# Designing a nanobody against a Prevotellaceae PH domain protein

Target, a PH domain protein from Prevotellaceae: MLHTSYIFTQERGEQLLVIDRGRLARRQVVRLSEVVKVMPMKRLGGLSRFVMVVYGSDRMVAVEPENEDAFCKELMKRLKAYDETNE

Starting nanobody (both chains numbered sequentially): QVQLVESGGGVVQTGDSLMLSCTVSGHTIRKLALGWFRQTPRKQREFVAAIYVARDVTIYGNSVKGRFTVSRDNAKNMVYLRMNSLKPEDTAVYFCAVALNEYADIENIDNVDYWGQGTQVTVSS

Modelled complex:
């Protein structure tokens, strides 16, 4: 079974979203400082949902988390905390 | 309780330039998504252009790309739409729009939280 994992982590002060699509694919890394918009979306007919994350100058990634609401809450929490900068 | 006031609309000729302004009160624009939509009587509101202010990212509708430019002045709390090479097809009421969620897809009209009253732009042949 190929299983996609979405991991929120931090390296060298950078908040990251790591997308691990299993053993045959490269890990994709999204720097949260580069995120432009987060778009919950539905496929035609509403039969499935995904989240499009737009980042960098012209990059985007579609993610299909098992619990979309929980994923979006965590992502937005980290995006807002990042913008407010720690003390 | 955000208020948006557009200005700068008017009657111009094909090929002219015009600049619209949107004054925002009740909230700083620094962490907002702001955009421009336009509407003719027979059509739904059409996305024109937007800026994600904190990240300084601009986006444009296909029909205006290369002709229109959105910009902002954070100190004056204003957003602008510079319209060059105007065509009769650009005739419409132009609305300033705000999404409070700075990561929202502002092209989707359903994500707009506040609208201005609109300003008429008329482009003569």
């Amino acid at each position: 079974m190929l299983h996609t994992s979405y991991i929120f982590t931090q390296e060298r002060g950078e908040q990251l979203l790591v997308i691990d699509r299993g053993r045959l694919a490269r890990r994709q890394v999204v720097r949260l400082s580069e995120v432009v918009k987060v778009m919950p979306m539905k496929r035609l007919g509403g039969l499935s949902r995904f989240v499009m994350v737009v980042y960098g100058s012209d990059r985007m990634v579609a993610v299909e988390p098992e619990n979309e609401d929980a994923f979006c809450k965590e992502l937005m929490k980290r995006l807002k905390a990042y913008d407010e900068t720690n003390e | 309780q955000v208020q948006l006031v557009e200005s700068g609309g008017g009657v111009v000729q094909t090929g002219d330039s015009l600049m619209l302004s949107c004054t925002v009160s009740g909230h700083t624009i620094r962490k907002l998504a702001l955009g421009w939509f336009r509407q003719t009587p027979r059509k739904q509101r059409e996305f024109v252009a937007a800026i994600y202010v904190a990240r300084d990212v601009t986006i444009y509708g296909n029909s205006v790309k290369g002709r229109f430019t959105v910009s902002r002045d954070n100190a004056k709390n204003m957003v602008y739409l510079r319209m060059n090479s105007l065509k009769p097809e650009d005739t419409a009421v132009y609305f300033c729009a705000v999404a409070l969620n700075e990561y929202a897809d502002i092209e989707n009209i359903d994500n707009v939280d506040y609208w201005g009253q609109g300003t008429q732009v008329t482009v003569s042949s």

Every structure and outcome here is a computed prediction, and none is a measurement.

## Mutant 1

What does Tyr103Lys do in the nanobody's CDR3?

Result: It is predicted to diminish binding sharply. Tyr103 rests against target Val35, Met76 and Leu79, hydrogen-bonds to Asp83 and pairs backbones with Val38. The mutant has no reliable placement, perhaps because a flexible, charged chain suits this hydrophobic patch poorly.

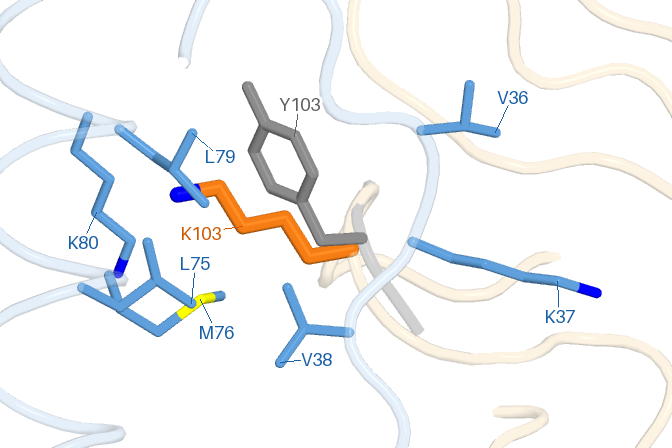
Tyr103Lys overlaid on the earlier pose near target Val38, Met76 and Leu79, with the old side chain gray, the new orange and target residues blue. Throughout, dashed lines are the polar contacts of just the one model drawn; some don't hold up in repeat predictions, and the text doesn't count them.

## Mutant 2

How does Asn101Tyr, also in CDR3, fare?

Result: The mutant is a far poorer predicted binder. Asn101 only grazes target Met76, and with tyrosine the docking becomes uncertain. The large ring may lack room beside the target's helix.

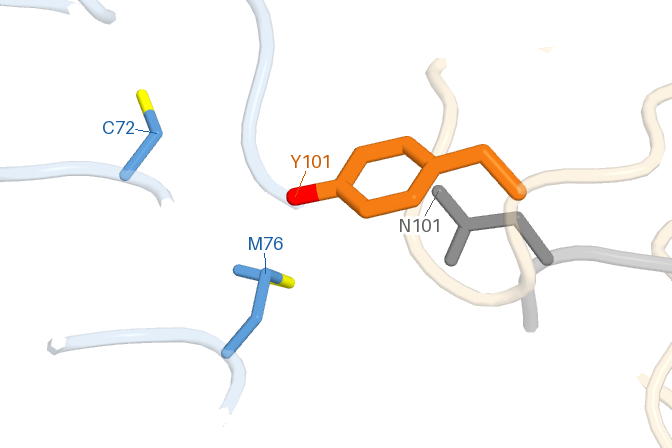
Asn101Tyr near target Cys72 and Met76.

## Mutant 3

What follows from Tyr52Gln in CDR2?

Result: This substitution is predicted to diminish binding greatly. Tyr52 lies against Val36 and Lys37 on a target strand, whereas the mutant cannot be placed with confidence. A polar amide probably cannot replace the ring's broad surface.

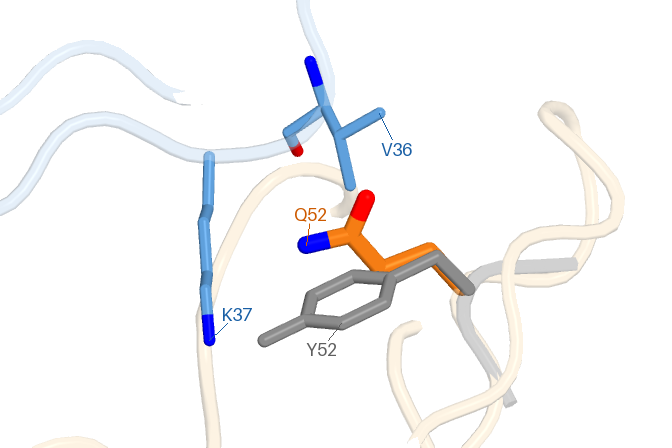
Tyr52Gln overlaid on the earlier pose beside target Val36 and Lys37.

## Mutant 4

What is the effect of Ala99Ser in CDR3?

Result: Predicted binding is essentially unchanged, and the starting design remains the current lead. Neither side chain keeps contact with the target, so the added hydroxyl seems to have little to act on.

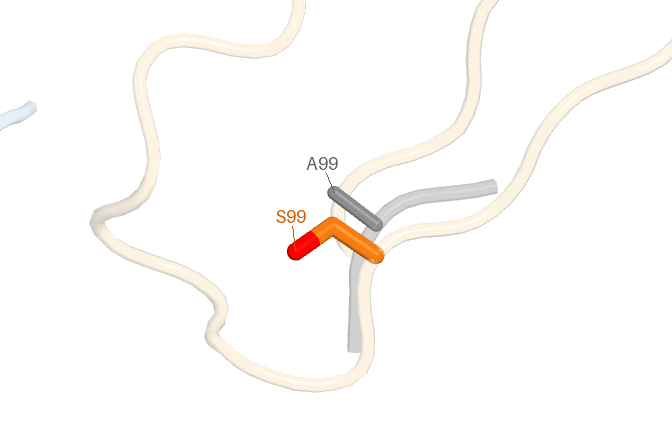
Ala99Ser, with no target residue close enough to draw.

## Mutant 5

How does Tyr52Arg compare with the current lead?

Result: It makes a much poorer predicted binder, with no dependable pose. Arginine gives up the ring that covers target Val36 and Lys37, and its positive charge may also repel that lysine.

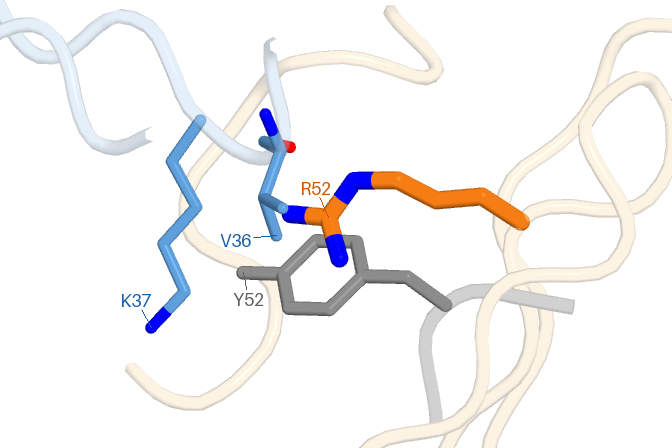
Tyr52Arg beside target Val36 and Lys37.

## Mutant 6

What happens with Arg55Asp in CDR2?

Result: The substitution is predicted to diminish binding severely. Arg55 touches target Val36 and hydrogen-bonds to the backbone of Val35 and Val36. The mutant's pose is unresolved. Those lost bonds need not be the cause, since a negative charge near backbone carbonyls could itself be unfavorable.

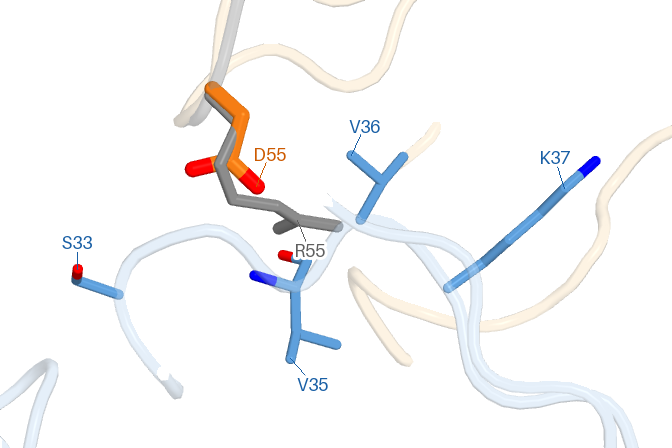
Arg55Asp overlaid on the earlier pose near target Val35 and Val36.

## Mutant 7

What do Asn101Ser, Ala104Pro and Asp105Thr do together in CDR3?

Result: They yield a far poorer predicted binder that lacks a credible pose. Asn101 and Ala104 only brush target Met76 and Lys37, respectively, but Asp105 touches Met39 and forms a salt bridge with Lys37. Threonine removes that charge and proline may distort the loop, though no substitution can be blamed individually.

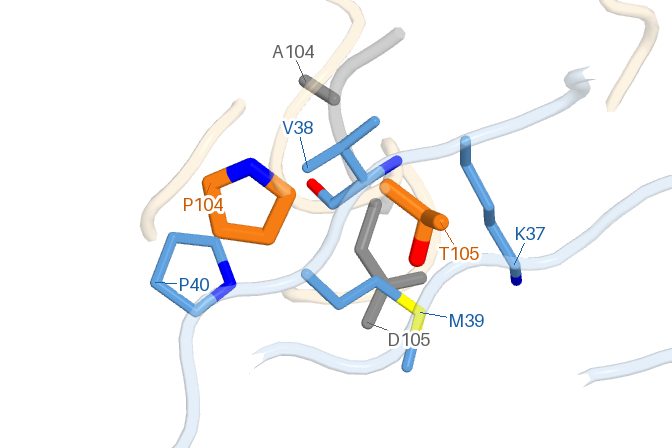
Asp105Thr and Ala104Pro overlaid on the earlier pose near target Lys37 and Met39.

## Mutant 8

How does the combination of Tyr52Val, Arg55Lys and Asp105Glu fare?

Result: It is predicted to diminish binding, and its placement is uncertain. Both charges are kept, but their reach toward the target's Val35 to Lys37 stretch changes. Losing the Tyr52 ring is a plausible cause, although it is not isolated here.

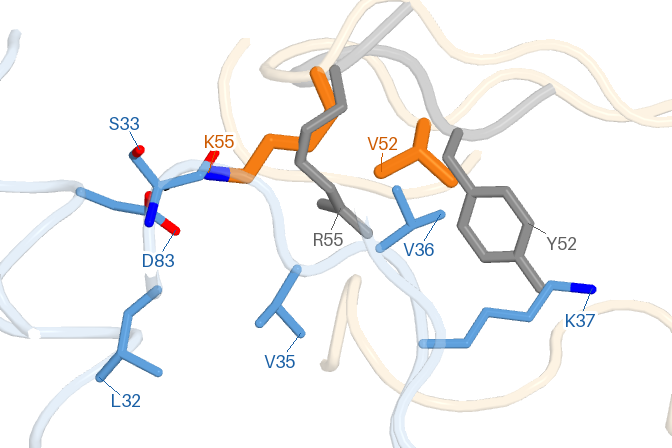
Arg55Lys and Tyr52Val near target Val35, Val36 and Lys37.

## Mutant 9

What comes of combining Tyr52Leu, Asp105Glu and Glu107His?

Result: The mutant is a much poorer predicted binder, without a trustworthy pose. All three original residues meet target Lys37, Tyr52 through packing and the acids through salt bridges. Removing the ring and one charge while lengthening the other acid may dismantle that arrangement.

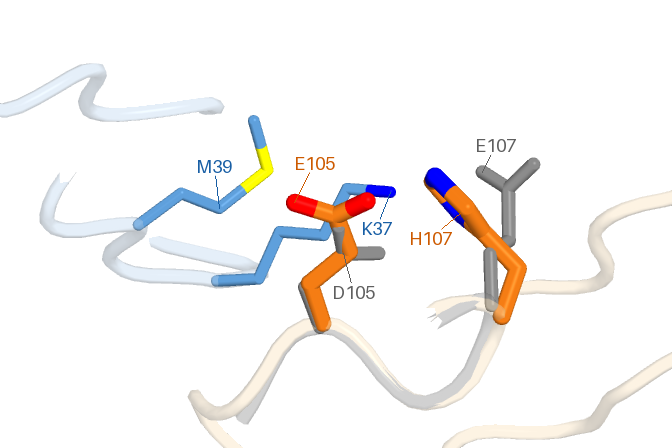
Asp105Glu and Glu107His overlaid on the earlier pose near target Lys37 and Met39.

## Mutant 10

What does Tyr103Leu do?

Result: It is predicted to diminish binding heavily, and no convincing pose emerges. Leucine is hydrophobic, like target Val35, Met76 and Leu79, but is shorter than tyrosine and has no hydroxyl to offer Asp83. Hydrophobicity alone appears insufficient.

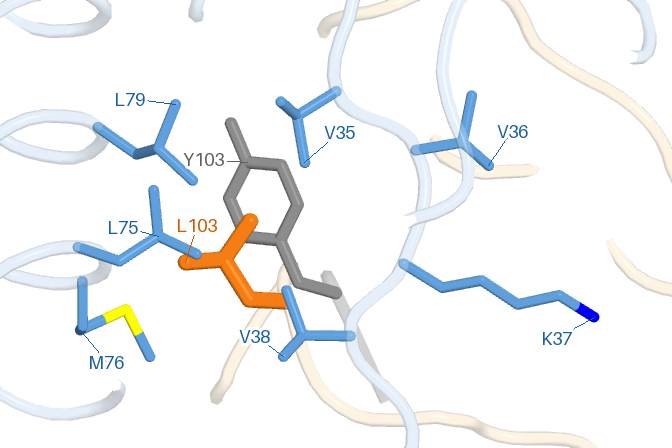
Tyr103Leu near target Val35, Met76 and Leu79.

## Mutant 11

How does Arg55Gly fare?

Result: It is predicted to boost binding and becomes the current lead. Glycine gives up arginine's contacts with target Val35 and Val36, while the nanobody's Ala54 now settles against Val36. Glycine may let CDR2 fit more closely. Arginine's hydrogen bonds look dispensable, suggesting that aspartate brings a penalty of its own.

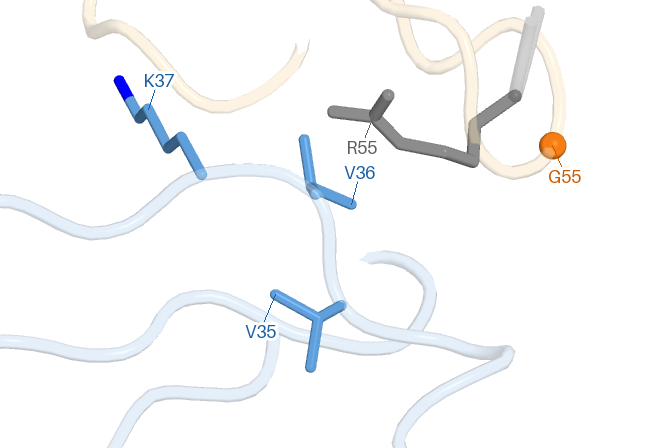
Arg55Gly near target Val35, Val36 and Lys37.

## Mutant 12

What happens when Glu102Arg is added in CDR3?

Result: This mutant is a better predicted binder and takes over as the current lead, retaining Gly55. Glu102 sits near the like-charged Asp83 on the target's helix. Arginine lies against Asp83 and forms a salt bridge with it, and the nanobody's Tyr103 gains packing there too. Turning repulsion into attraction probably explains the gain.

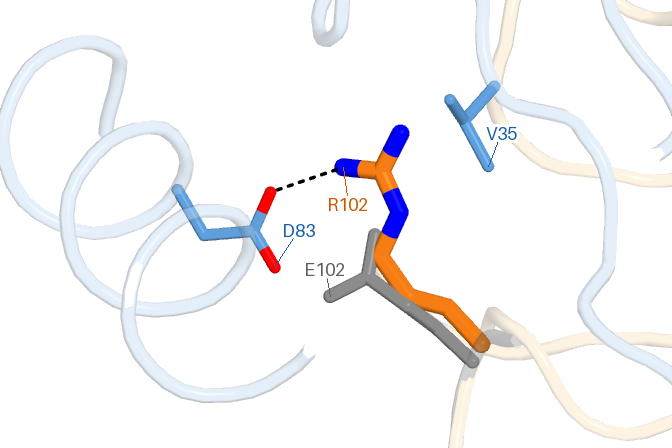
Glu102Arg near target Val35 and Asp83.

## Mutant 13

What is the effect of Arg102His?

Result: The substitution is predicted to diminish binding, so arginine stays. Histidine, shorter and mostly neutral, only skims target Val36 and Asp83 and loses the salt bridge. A bridge between the nanobody's Arg30 and target Glu87 also disappears. Position 102 seems to benefit from a long, positive side chain.

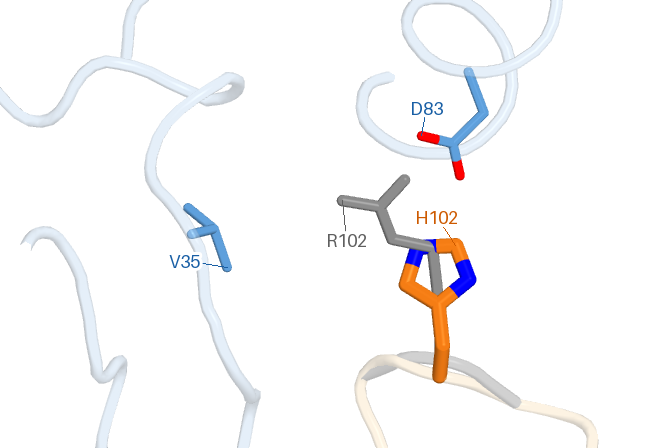
Arg102His near target Val35 and Asp83.

## Mutant 14

How does Ala54Lys in CDR2 compare with the current lead?

Result: Predicted binding stays about level, and the substitution is not kept. Lysine retains alanine's contact with target Val36, adds Val35, hydrogen-bonds to the Leu32 backbone and forms a salt bridge with Asp83. However, the nanobody's Lys31 loses its hydrogen bond to the Asp83 backbone, which may offset these gains.

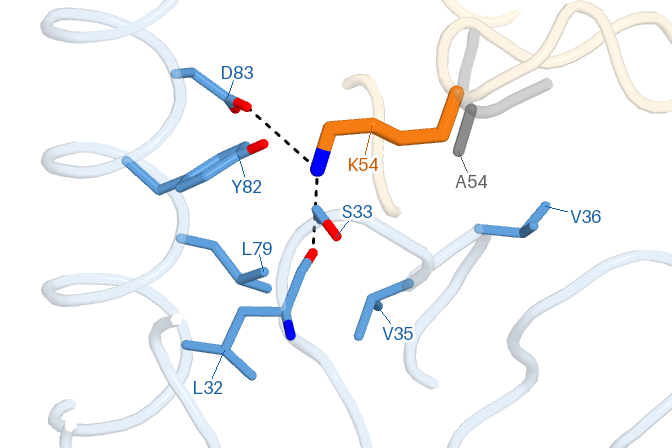
Ala54Lys near target Leu32, Val35, Val36 and Asp83.

## Mutant 15

And what does Ala54Met do?

Result: It gives a poorer predicted binder. Methionine extends the contact from target Val36 to Glu34 and Val35, so the contacts do not readily explain the decline. It may add bulk without lysine's compensating polar bonds.

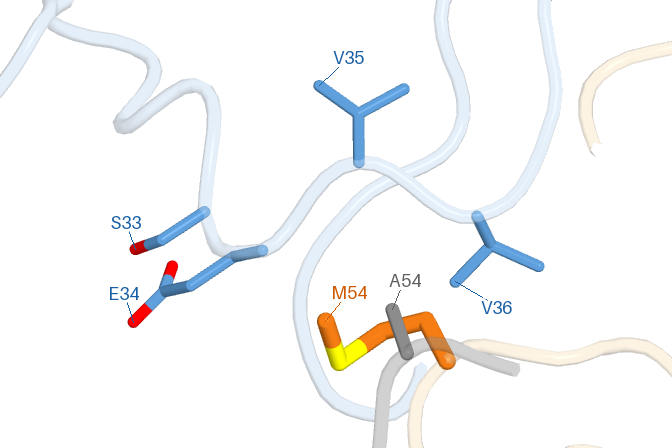
Ala54Met near target Glu34, Val35 and Val36.

## Mutant 16

What follows from Arg30Val in CDR1, together with Tyr52Arg and Asn101Asp?

Result: The combination is predicted to diminish binding drastically, leaving the pose undetermined. It removes Arg30's bridge to target Glu87, replaces the ring on Val36 and Lys37, and puts an acid near Met76. Tyr52Arg is very costly alone in the starting design and could suffice here.

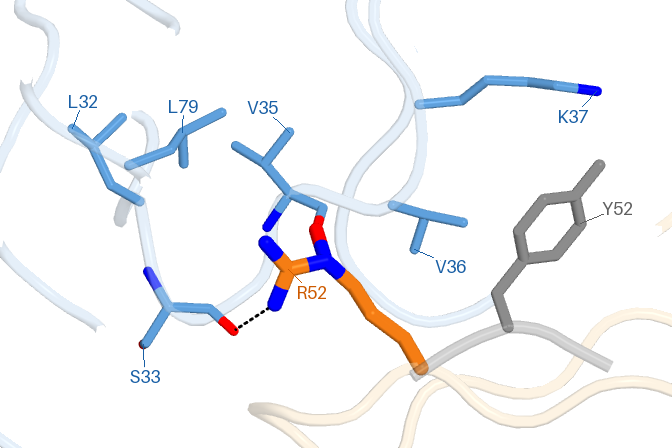
Tyr52Arg near target Val36 and Lys37.

## Mutant 17

How does Tyr103Asn fare?

Result: The mutant is a far poorer predicted binder. Asparagine keeps the backbone pairing with target Val38, still touches Leu79 and hydrogen-bonds to the backbone of Val35 and Val36. Yet tyrosine's packing against Val35, Met76 and Asp83 is lost, along with its hydrogen bond to Asp83. Elsewhere, the nanobody's Ala54 gains contact with target Glu34, and its Arg30 loses the bridge to Glu87. New polar bonds apparently cannot replace the ring.

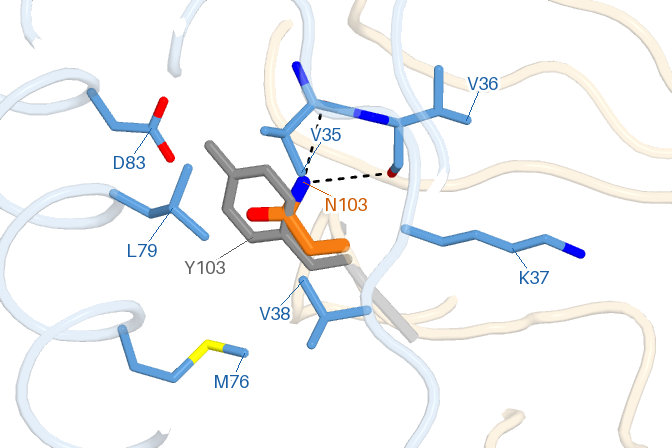
Tyr103Asn near target Val35, Val38, Met76, Leu79 and Asp83.

## Mutant 18

What do Ile29Leu in CDR1 and Ala54Lys and Val57Lys in CDR2 do together?

Result: They are predicted to boost binding, and all three carry into the current lead. Position 29 has no lasting target contact before or after. Lys54 again engages target Leu32, Val35, Val36 and Asp83. Lys57 preserves valine's contact with Val36 and adds a salt bridge to Asp58 in a target loop.

The nanobody's Arg102 gains a bridge to target Glu87, while its Arg30 and Lys31 lose their contacts with Glu87 and Lys31 its bond to Asp83. Since Ala54Lys alone is neutral, Lys57 is a plausible contributor, but its effect is not isolated.

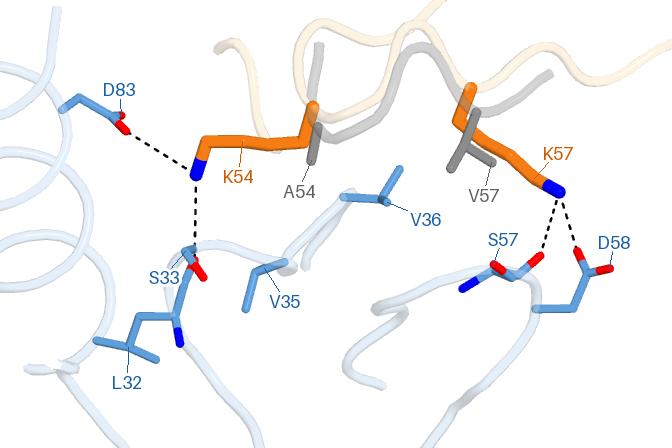
Ala54Lys and Val57Lys near target Leu32, Val36, Asp58 and Asp83.

## Mutant 19

What is the effect of Arg30Ser?

Result: Predicted binding is about the same, and the current lead keeps arginine. Arg30 no longer holds any target residue in this design, and neither does serine, which probably explains the indifference.

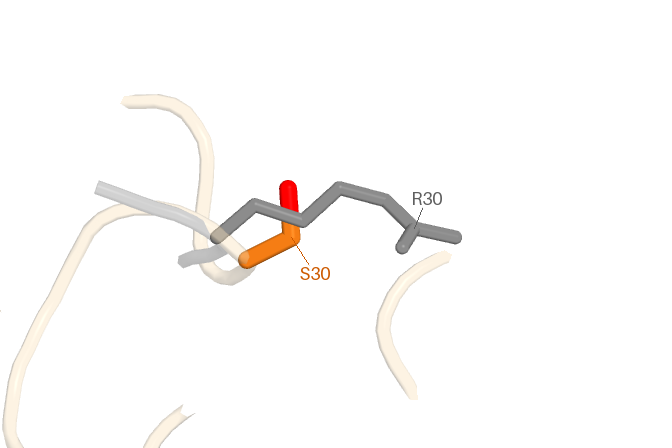
Arg30Ser, with no target residue close enough to draw.

## What this target wants

The best design is mutant 18: QVQLVESGGGVVQTGDSLMLSCTVSGHTLRKLALGWFRQTPRKQREFVAAIYVKGDKTIYGNSVKGRFTVSRDNAKNMVYLRMNSLKPEDTAVYFCAVALNRYADIENIDNVDYWGQGTQVTVSS

It carries Ile29Leu, Ala54Lys, Arg55Gly, Val57Lys and Glu102Arg, and is a far better predicted binder than the start, with a confidently modelled interface.

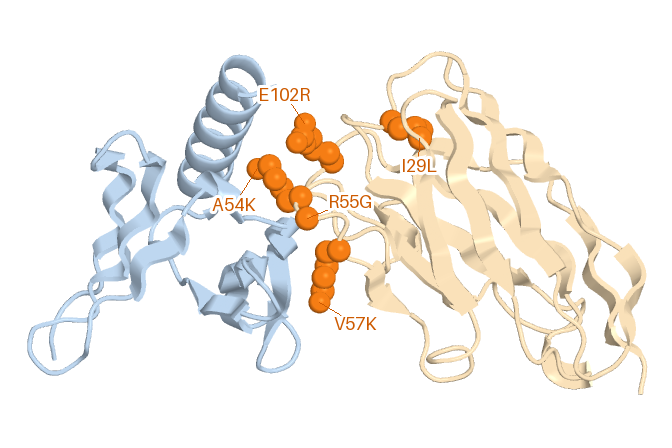
The final complex, with the target pale blue, the nanobody pale orange and side chains that differ from the start as orange spheres.

The predictions favor keeping two nanobody tyrosines. Tyr103 covers the target's hydrophobic Val35, Met76 and Leu79 and hydrogen-bonds to Asp83, while Tyr52 lies over Val36 and Lys37. Every tested replacement of either is predicted to diminish binding.

Around these rings, they favor complementary charges: arginine at 102 for target Asp83 and Glu87, and, with support only in combination, lysines at 54 and 57 for Asp83 and Asp58. Asp105 and Glu107 pair with target Lys37, although neither is tested alone. Position 55 does best with glycine.

The predictions argue against acids at 55 or 102, histidine at 102, tyrosine at 101 and methionine at 54. Extra contacts alone do not make a better predicted binder.